# Substitutions in an antibody Fv against ribosomal protein bS20

Target, small ribosomal subunit protein bS20 (Terrabacteria group): MANIKSQKKRIRTNEAARMRNKAVKSELKTLTKHVQSAVAEGDAEKAQAALKTVTKRLDMAAAKHVIHKNQASNRKSGLAKLVNSINA

Starting Fv: VH: QVQLQQSGPRLVRPSQTLSLTCAISGDSITNKFIWWSWIRQSPSRGLEWLGRTNLGKYPRNYYAVSVKSRITVNPDTSRNQFTLQLNSVTPEDTALYYCARARIGDYSIGGFDYWGQGTLVTVSS VL: QSALTQPASVSGSPGQSITISCTGTSSDVGRYGDVSWYQQHPDKAPKVLLYDVSKRASGVSSRFSGSKSGNTASLTISGLQAEDQADYHCSSFASSSRYVFGGGTKLTVL

The site spans helical stretches around target Gln36 and Leu82, plus loop residues Gly42 and Asp43. VH makes most of the starting contacts. Numbering is sequential along each chain rather than by an antibody scheme.

All structures and outcomes here are computed predictions, untested by experiment. Each variant is built on, and compared with, the best design so far, called the template.

## 1. VH I104F, VL S96Y

VH Ile104 (CDR-H3) rests against target Ala40, and its backbone hydrogen-bonds to Gln36. VL Ser96 (CDR-L3) has no consistent contact. With both made aromatic, the Fv is predicted to end up binding far worse, and the template stays. No reliable pose emerges; the rings may be too bulky.

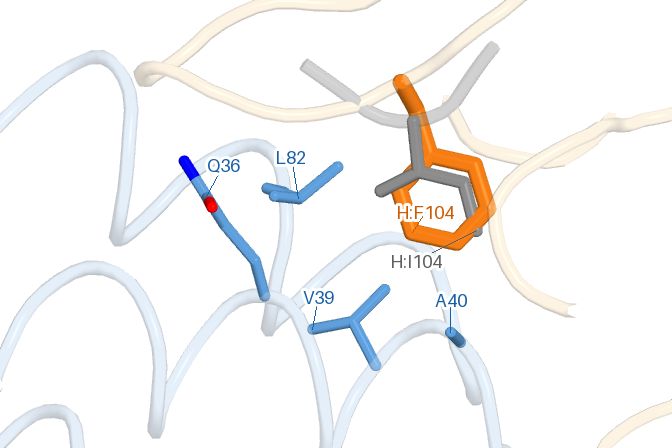
VH I104F near target Gln36, Val39, Ala40 and Leu82, with the old side chain gray, the new one orange and target residues blue. Only one of the repeated predictions is pictured each time, with dashes for its possible hydrogen bonds; the description keeps to bonds found in a majority of the models.

## 2. VH F33T, VH N54L

VH Phe33 (CDR-H1) lies against target Gln36, while VH Asn54 (CDR-H2) grazes target Ala40. The predicted effect on binding is a reduction, so neither is kept. The new contacts are uncertain, but threonine may cover the helix less well than a ring.

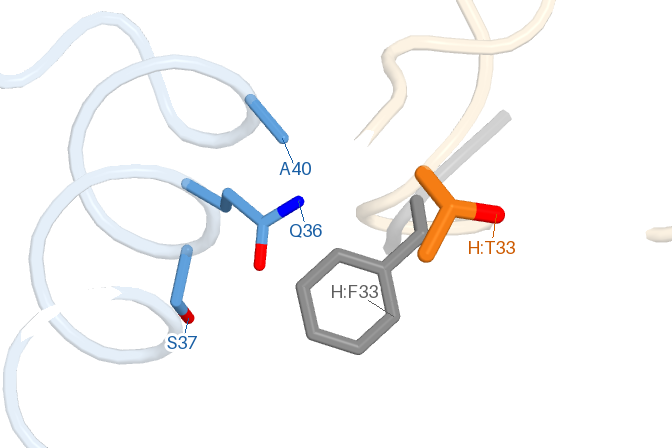
VH F33T beside target Gln36, Ser37 and Ala40.

## 3. VH F33S, VH N54I

The same positions, facing target Gln36 and Ala40, now take serine and isoleucine. The modelled complex seems far more loosely bound, and the pair is dropped. Its pose is unresolved; either losing the ring or placing a hydrophobe at VH 54 could be responsible.

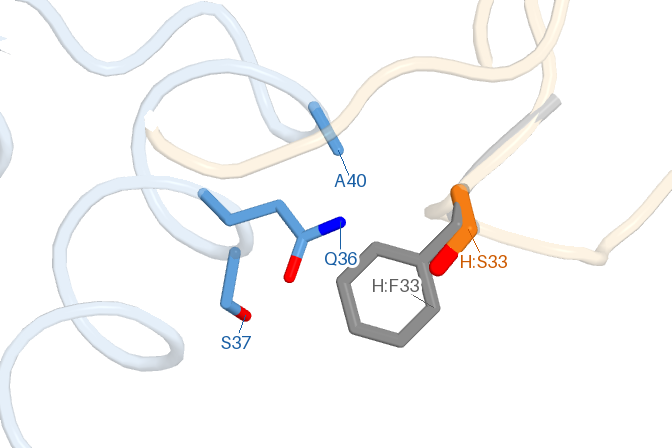
VH F33S, overlaid on the template pose, with target Gln36, Ser37 and Ala40.

## 4. VH W35R, VH N54R

VH Trp35 (CDR-H1) leans on target Ile86, and VH Asn54 just reaches target Ala40. The double-arginine variant is predicted to bind the target far better and becomes the template.

VH Arg35 hydrogen-bonds to the backbone of target Val39. VH Arg54 lies against target Gly42 and Ile86, bonding to the latter's backbone. Elsewhere, VH Lys32 gains a salt bridge to target Glu41, VH Phe33 reaches target Ala40, and VL Asp34 meets target Lys81. VH Ile109 and VL Ser97 lose their holds on target Leu82 and Ser85, respectively.

Carbonyls near helix C-termini are often free to accept hydrogen bonds, which plausibly suits long, cationic donors. Neither arginine can be credited alone.

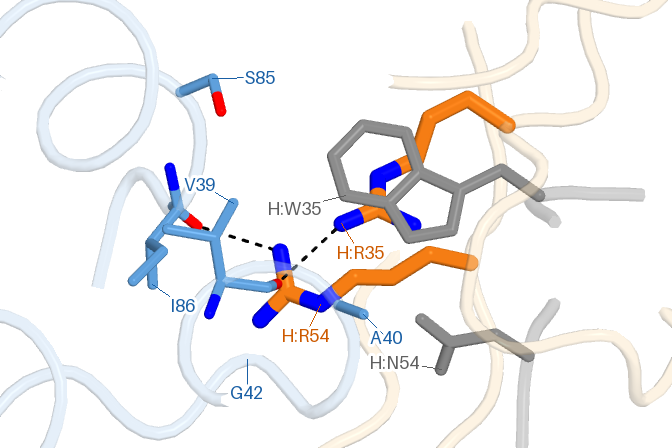
VH W35R and N54R among target Val39, Ala40, Gly42, Ser85 and Ile86.

## 5. VH R54K, VH K57H

In CDR-H2, VH Arg54 spans target Gly42 and Ile86, while VH Lys57 brushes target Glu41. On this prediction, the pair would make binding far weaker, so the template stands. No dependable pose results. Lysine keeps the charge, so arginine's reach and shape may matter, though the histidine could also be at fault.

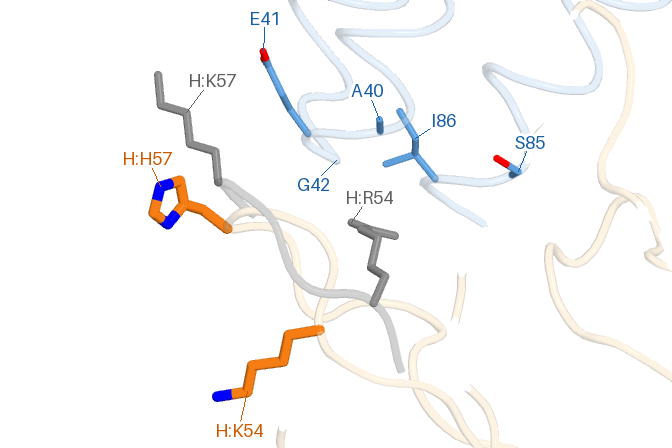
VH R54K and K57H near target Glu41, Gly42 and Ile86.

## 6. VH D106P, VL G33N

VH Asp106 (CDR-H3) touches target Thr32 and forms a salt bridge with target Lys33. VL Gly33 (CDR-L1) makes no lasting contact. With proline and asparagine introduced, predicted affinity rises, and both enter the template.

VH Pro106 only skims target Thr32, Gln36, Leu79 and Leu82. Hydrogen bonds appear from VH Lys32 to target Ser37, VH Arg35 to the target Ala40 backbone, and VH Arg60 to target Asn87. VH Gly105 loses its bond to target Gln36, and packing lapses between VH Ile104 and target Ala40 and between VL Asp34 and target Lys81.

The Lys33 salt bridge on the target appears dispensable. Either substitution might reshape its loop and reseat the Fv.

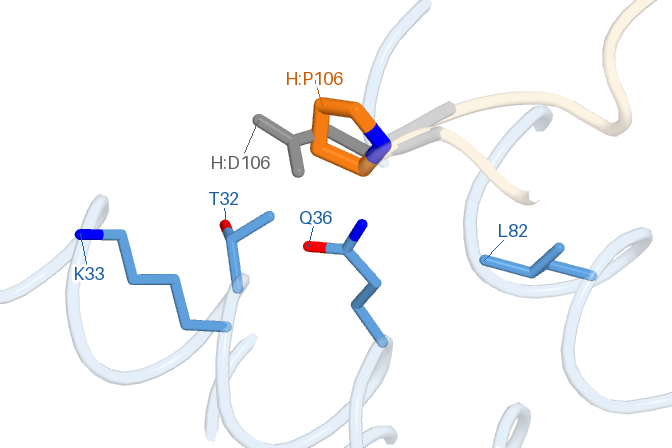
VH D106P near target Thr32, Lys33, Gln36 and Leu82.

## 7. VH R60T, VL A94Q

VH Arg60 (CDR-H2) lies along target Asn87 and hydrogen-bonds to it; VL Ala94 (CDR-L3) grazes target Lys81. As modelled, this Fv ends up binding far worse and is set aside. Its placement is uncertain, but threonine is probably too short to replace arginine, and glutamine may add crowding.

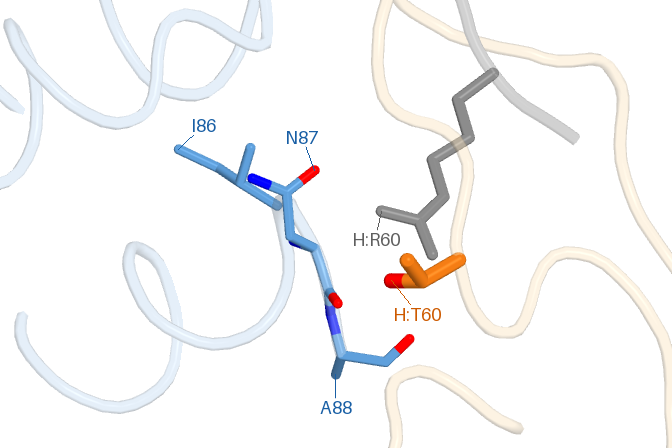
VH R60T, overlaid on the template pose, with target Ile86, Asn87 and Ala88.

## 8. VH K32F, VH R60Q

VH Lys32 (CDR-H1) bonds to target Ser37, rests on Ala40 and pairs with Glu41; VH Arg60 holds target Asn87. The computed effect on binding is a large reduction, leaving the template unchanged. No clear pose forms. Both positive charges go, and phenylalanine cannot supply lysine's polar contacts, which may explain the loss.

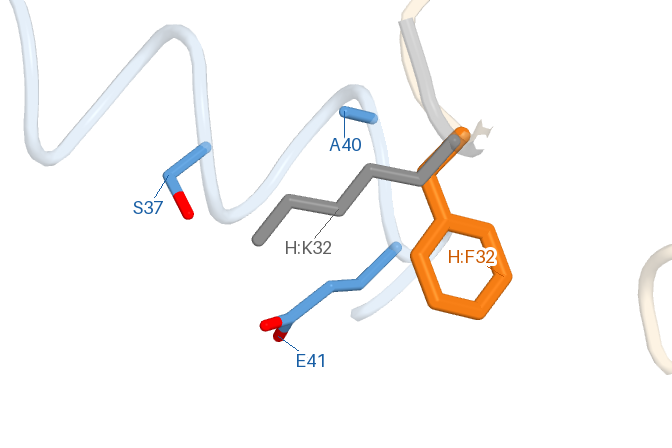
VH K32F, overlaid on the template pose, with target Ser37, Ala40 and Glu41.

## 9. VH L55W, VH P106Q

VH Leu55 (CDR-H2) brushes target Ala40, and VH Pro106 skims both helices. The predicted complex seems far more loosely bound, and neither substitution is retained.

VH Trp55 makes only glancing contacts around the helix ends, while VH Gln106 settles on target Thr32. VH Gly105 regains its bond to target Gln36, but VH Lys32, Arg35 and Arg54 lose interactions with target Ser37, Ala40 and Gly42, respectively. The bulky indole may displace these side chains.

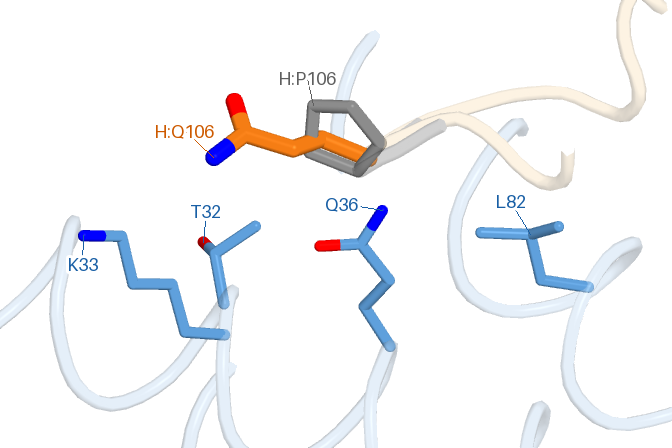
VH P106Q near target Thr32, Lys33, Gln36 and Leu82.

## 10. VH K32M, VH S108V

VH Lys32 engages target Ser37, Ala40 and Glu41; VH Ser108 (CDR-H3) just reaches target Leu82. This variant is expected to bind the target far worse and is discarded. It has no trustworthy pose. Methionine resembles lysine in length but lacks its amine, suggesting that charge matters, although valine may contribute.

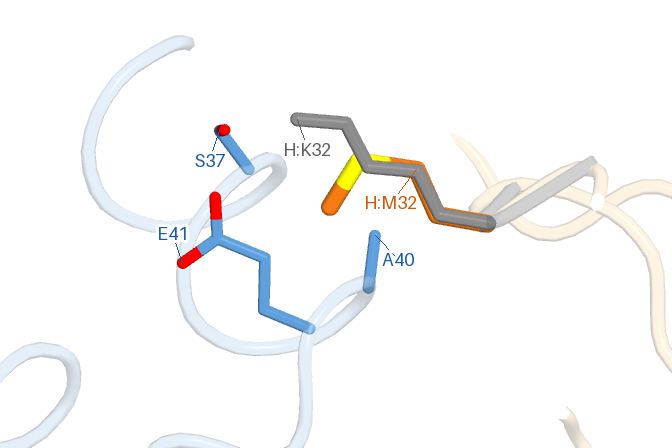
VH K32M, overlaid on the template pose, with target Ser37, Ala40 and Glu41.

## 11. VH R54N, VH P106E

VH Arg54, which contacts target Gly42 and the Ile86 backbone, reverts to asparagine, while the lightly engaged VH Pro106 turns acidic. On this prediction, binding would be far weaker, so the template remains. The contacts are unresolved, but the pair plausibly undoes part of the earlier gains.

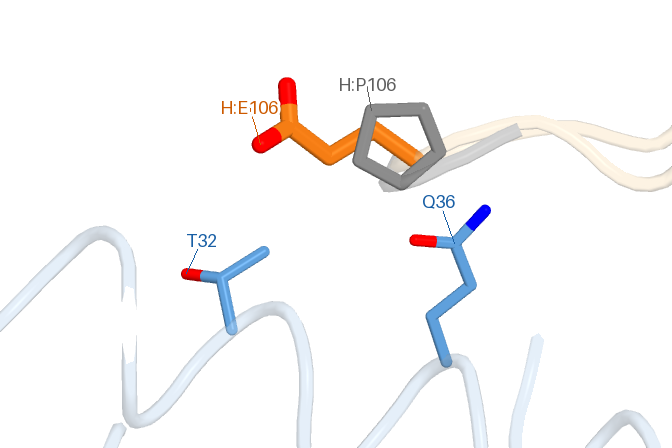
VH P106E, overlaid on the template pose, with target Thr32 and Gln36.

## 12. VH L55F, VH Y107K

VH Leu55 grazes target Ala40. VH Tyr107 (CDR-H3) nestles among target Thr32, Arg75 and Leu79, hydrogen-bonding to Arg75. With these substitutions introduced, computed affinity falls sharply, and both are dropped. The Fv cannot be placed reliably. Lysine beside target Arg75 may trade packing for repulsion, and a ring at VH 55 may also fit poorly.

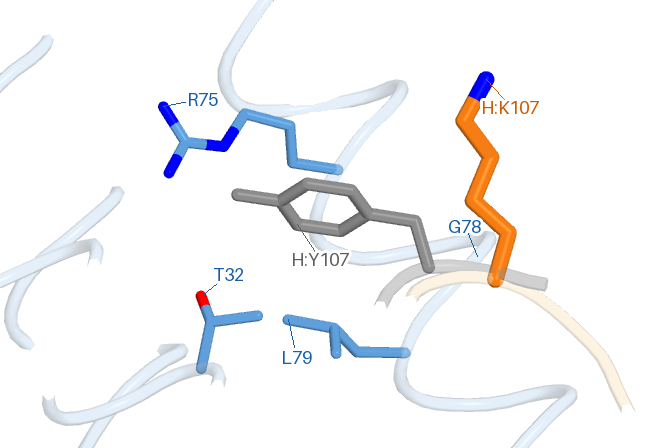
VH Y107K among target Thr32, Arg75, Gly78 and Leu79.

## 13. VH P106Y, VH I109L

VH Pro106 lightly touches both helices, and VH Ile109 (CDR-H3) rests on target Leu82. The Fv is predicted to end up binding about as well as before, so the template is kept.

VH Tyr106 lies across target Lys29, Thr32, Lys33 and Gln36, and VH Leu109 still meets target Leu82. VH Lys32 and Lys57 add contacts with target Glu41, but VH Arg35 loses its bond to target Ala40. The gains and the loss may cancel.

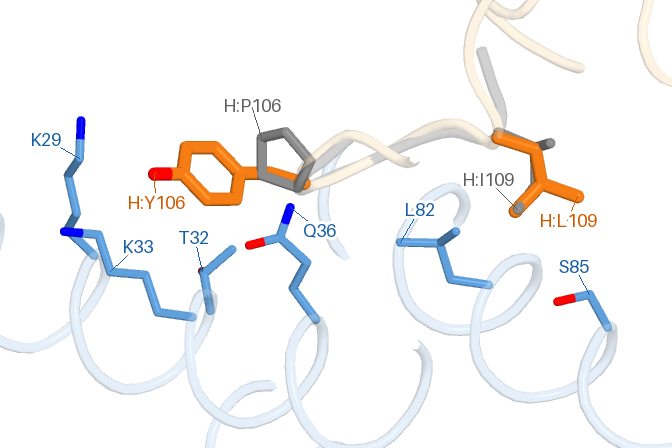
VH P106Y and I109L near target Lys29, Thr32, Lys33, Gln36 and Leu82.

## 14. VH F33I, VL Y32L

VH Phe33 covers target Gln36 and Ala40; VL Tyr32 (CDR-L1) covers target Ser77 and Lys81. The modelled effect on binding is a large reduction, and neither is carried forward. The pose is uncertain, but flat rings may suit these helical surfaces better than branched side chains.

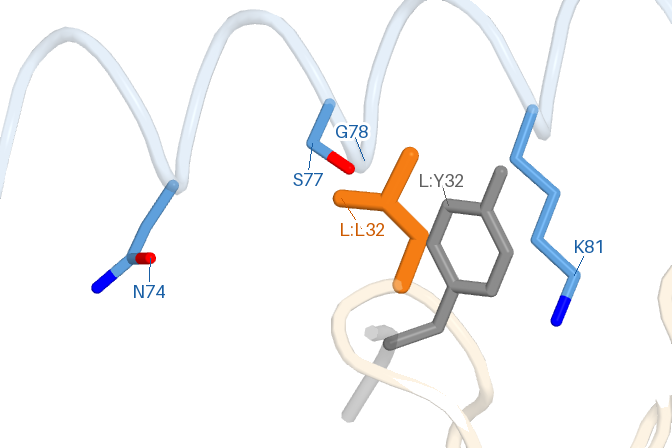
VL Y32L, overlaid on the template pose, with target Asn74, Ser77, Gly78 and Lys81.

## 15. VH S108F, VL S95D

VH Ser108 brushes target Leu82, and VL Ser95 (CDR-L3) brushes target Lys81. The computed complex seems more loosely bound, so both serines stay.

VH Phe108 still only grazes target Leu82, and VL Asp95 skims target Ala88 without pairing with Lys81. VL Asp34 regains packing against target Lys81, but VH Tyr107 shifts its hydrogen bond from target Arg75 to Thr32, and VH Arg35 loses its bond to target Ala40. These indirect changes may account for the decline.

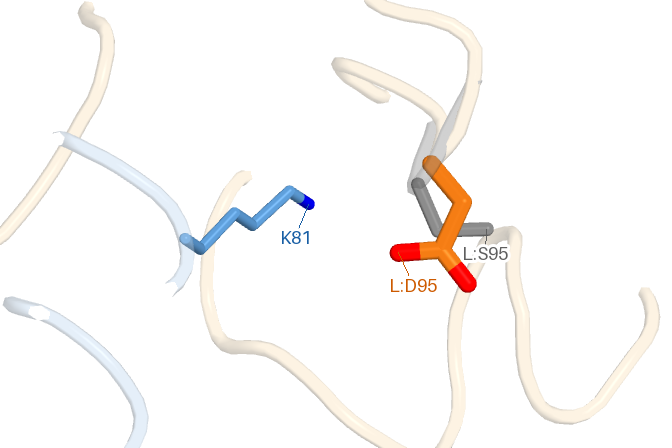
VL S95D with target Lys81.

## 16. VH R35K, VH R60E

VH Arg35 bonds to the backbone of target Val39 and Ala40, and VH Arg60 to target Asn87. This variant is predicted to bind the target far worse and is not kept. No settled pose emerges. Lysine may fail to bridge neighboring carbonyls, and glutamate may be unwelcome near the helix's negative end.

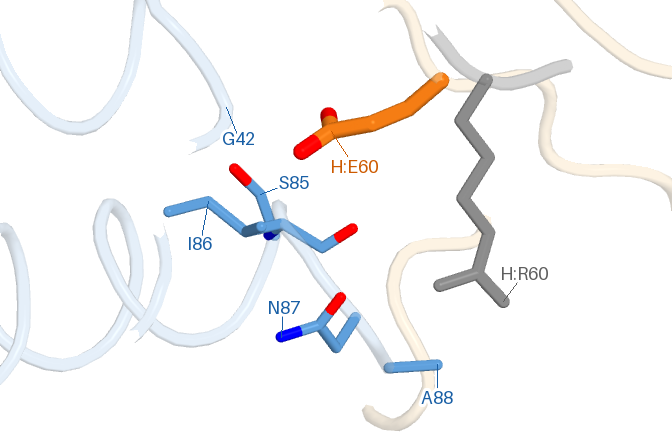
VH R60E near target Ser85, Ile86, Asn87 and Ala88.

## Final design and target preferences

The best design carries VH W35R, N54R and D106P with VL G33N: VH: QVQLQQSGPRLVRPSQTLSLTCAISGDSITNKFIRWSWIRQSPSRGLEWLGRTRLGKYPRNYYAVSVKSRITVNPDTSRNQFTLQLNSVTPEDTALYYCARARIGPYSIGGFDYWGQGTLVTVSS VL: QSALTQPASVSGSPGQSITISCTGTSSDVGRYNDVSWYQQHPDKAPKVLLYDVSKRASGVSSRFSGSKSGNTASLTISGLQAEDQADYHCSSFASSSRYVFGGGTKLTVL

It is predicted to bind far better than the starting Fv, with moderate confidence in the interface.

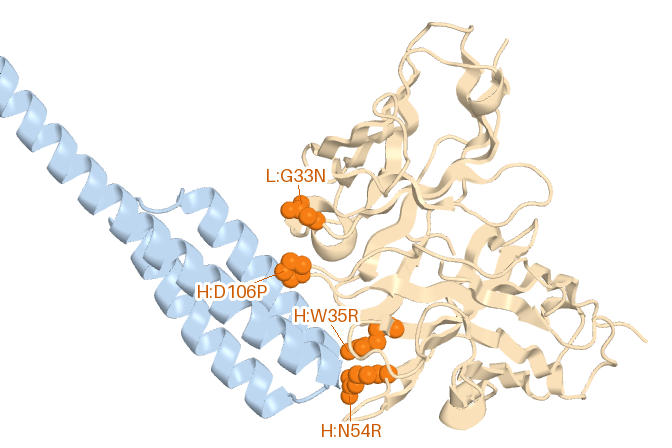
The final complex, with the target pale blue, the Fv pale orange and side chains that differ from the start as orange spheres.

The predictions favor long, cationic hydrogen-bond donors around the helix ends: arginine at VH 35 for the target Val39 and Ala40 backbone, at VH 54 for the target Ile86 backbone, and at VH 60 for target Asn87, with VH Lys32 facing target Ser37 and Glu41.

Along the helices, they favor aromatic rings at VH 33, VH 107 and VL 32, and aliphatic side chains at VH 104 and 109 against target Leu82. VH 106 accommodates proline or tyrosine and needs no salt bridge.

They disfavor variants that shorten or neutralize the cationic residues, even by exchanging arginine for lysine, that remove those rings, or that add rings at VH 55, 104 or 108. Because every variant pairs two substitutions, each single-position preference remains an inference.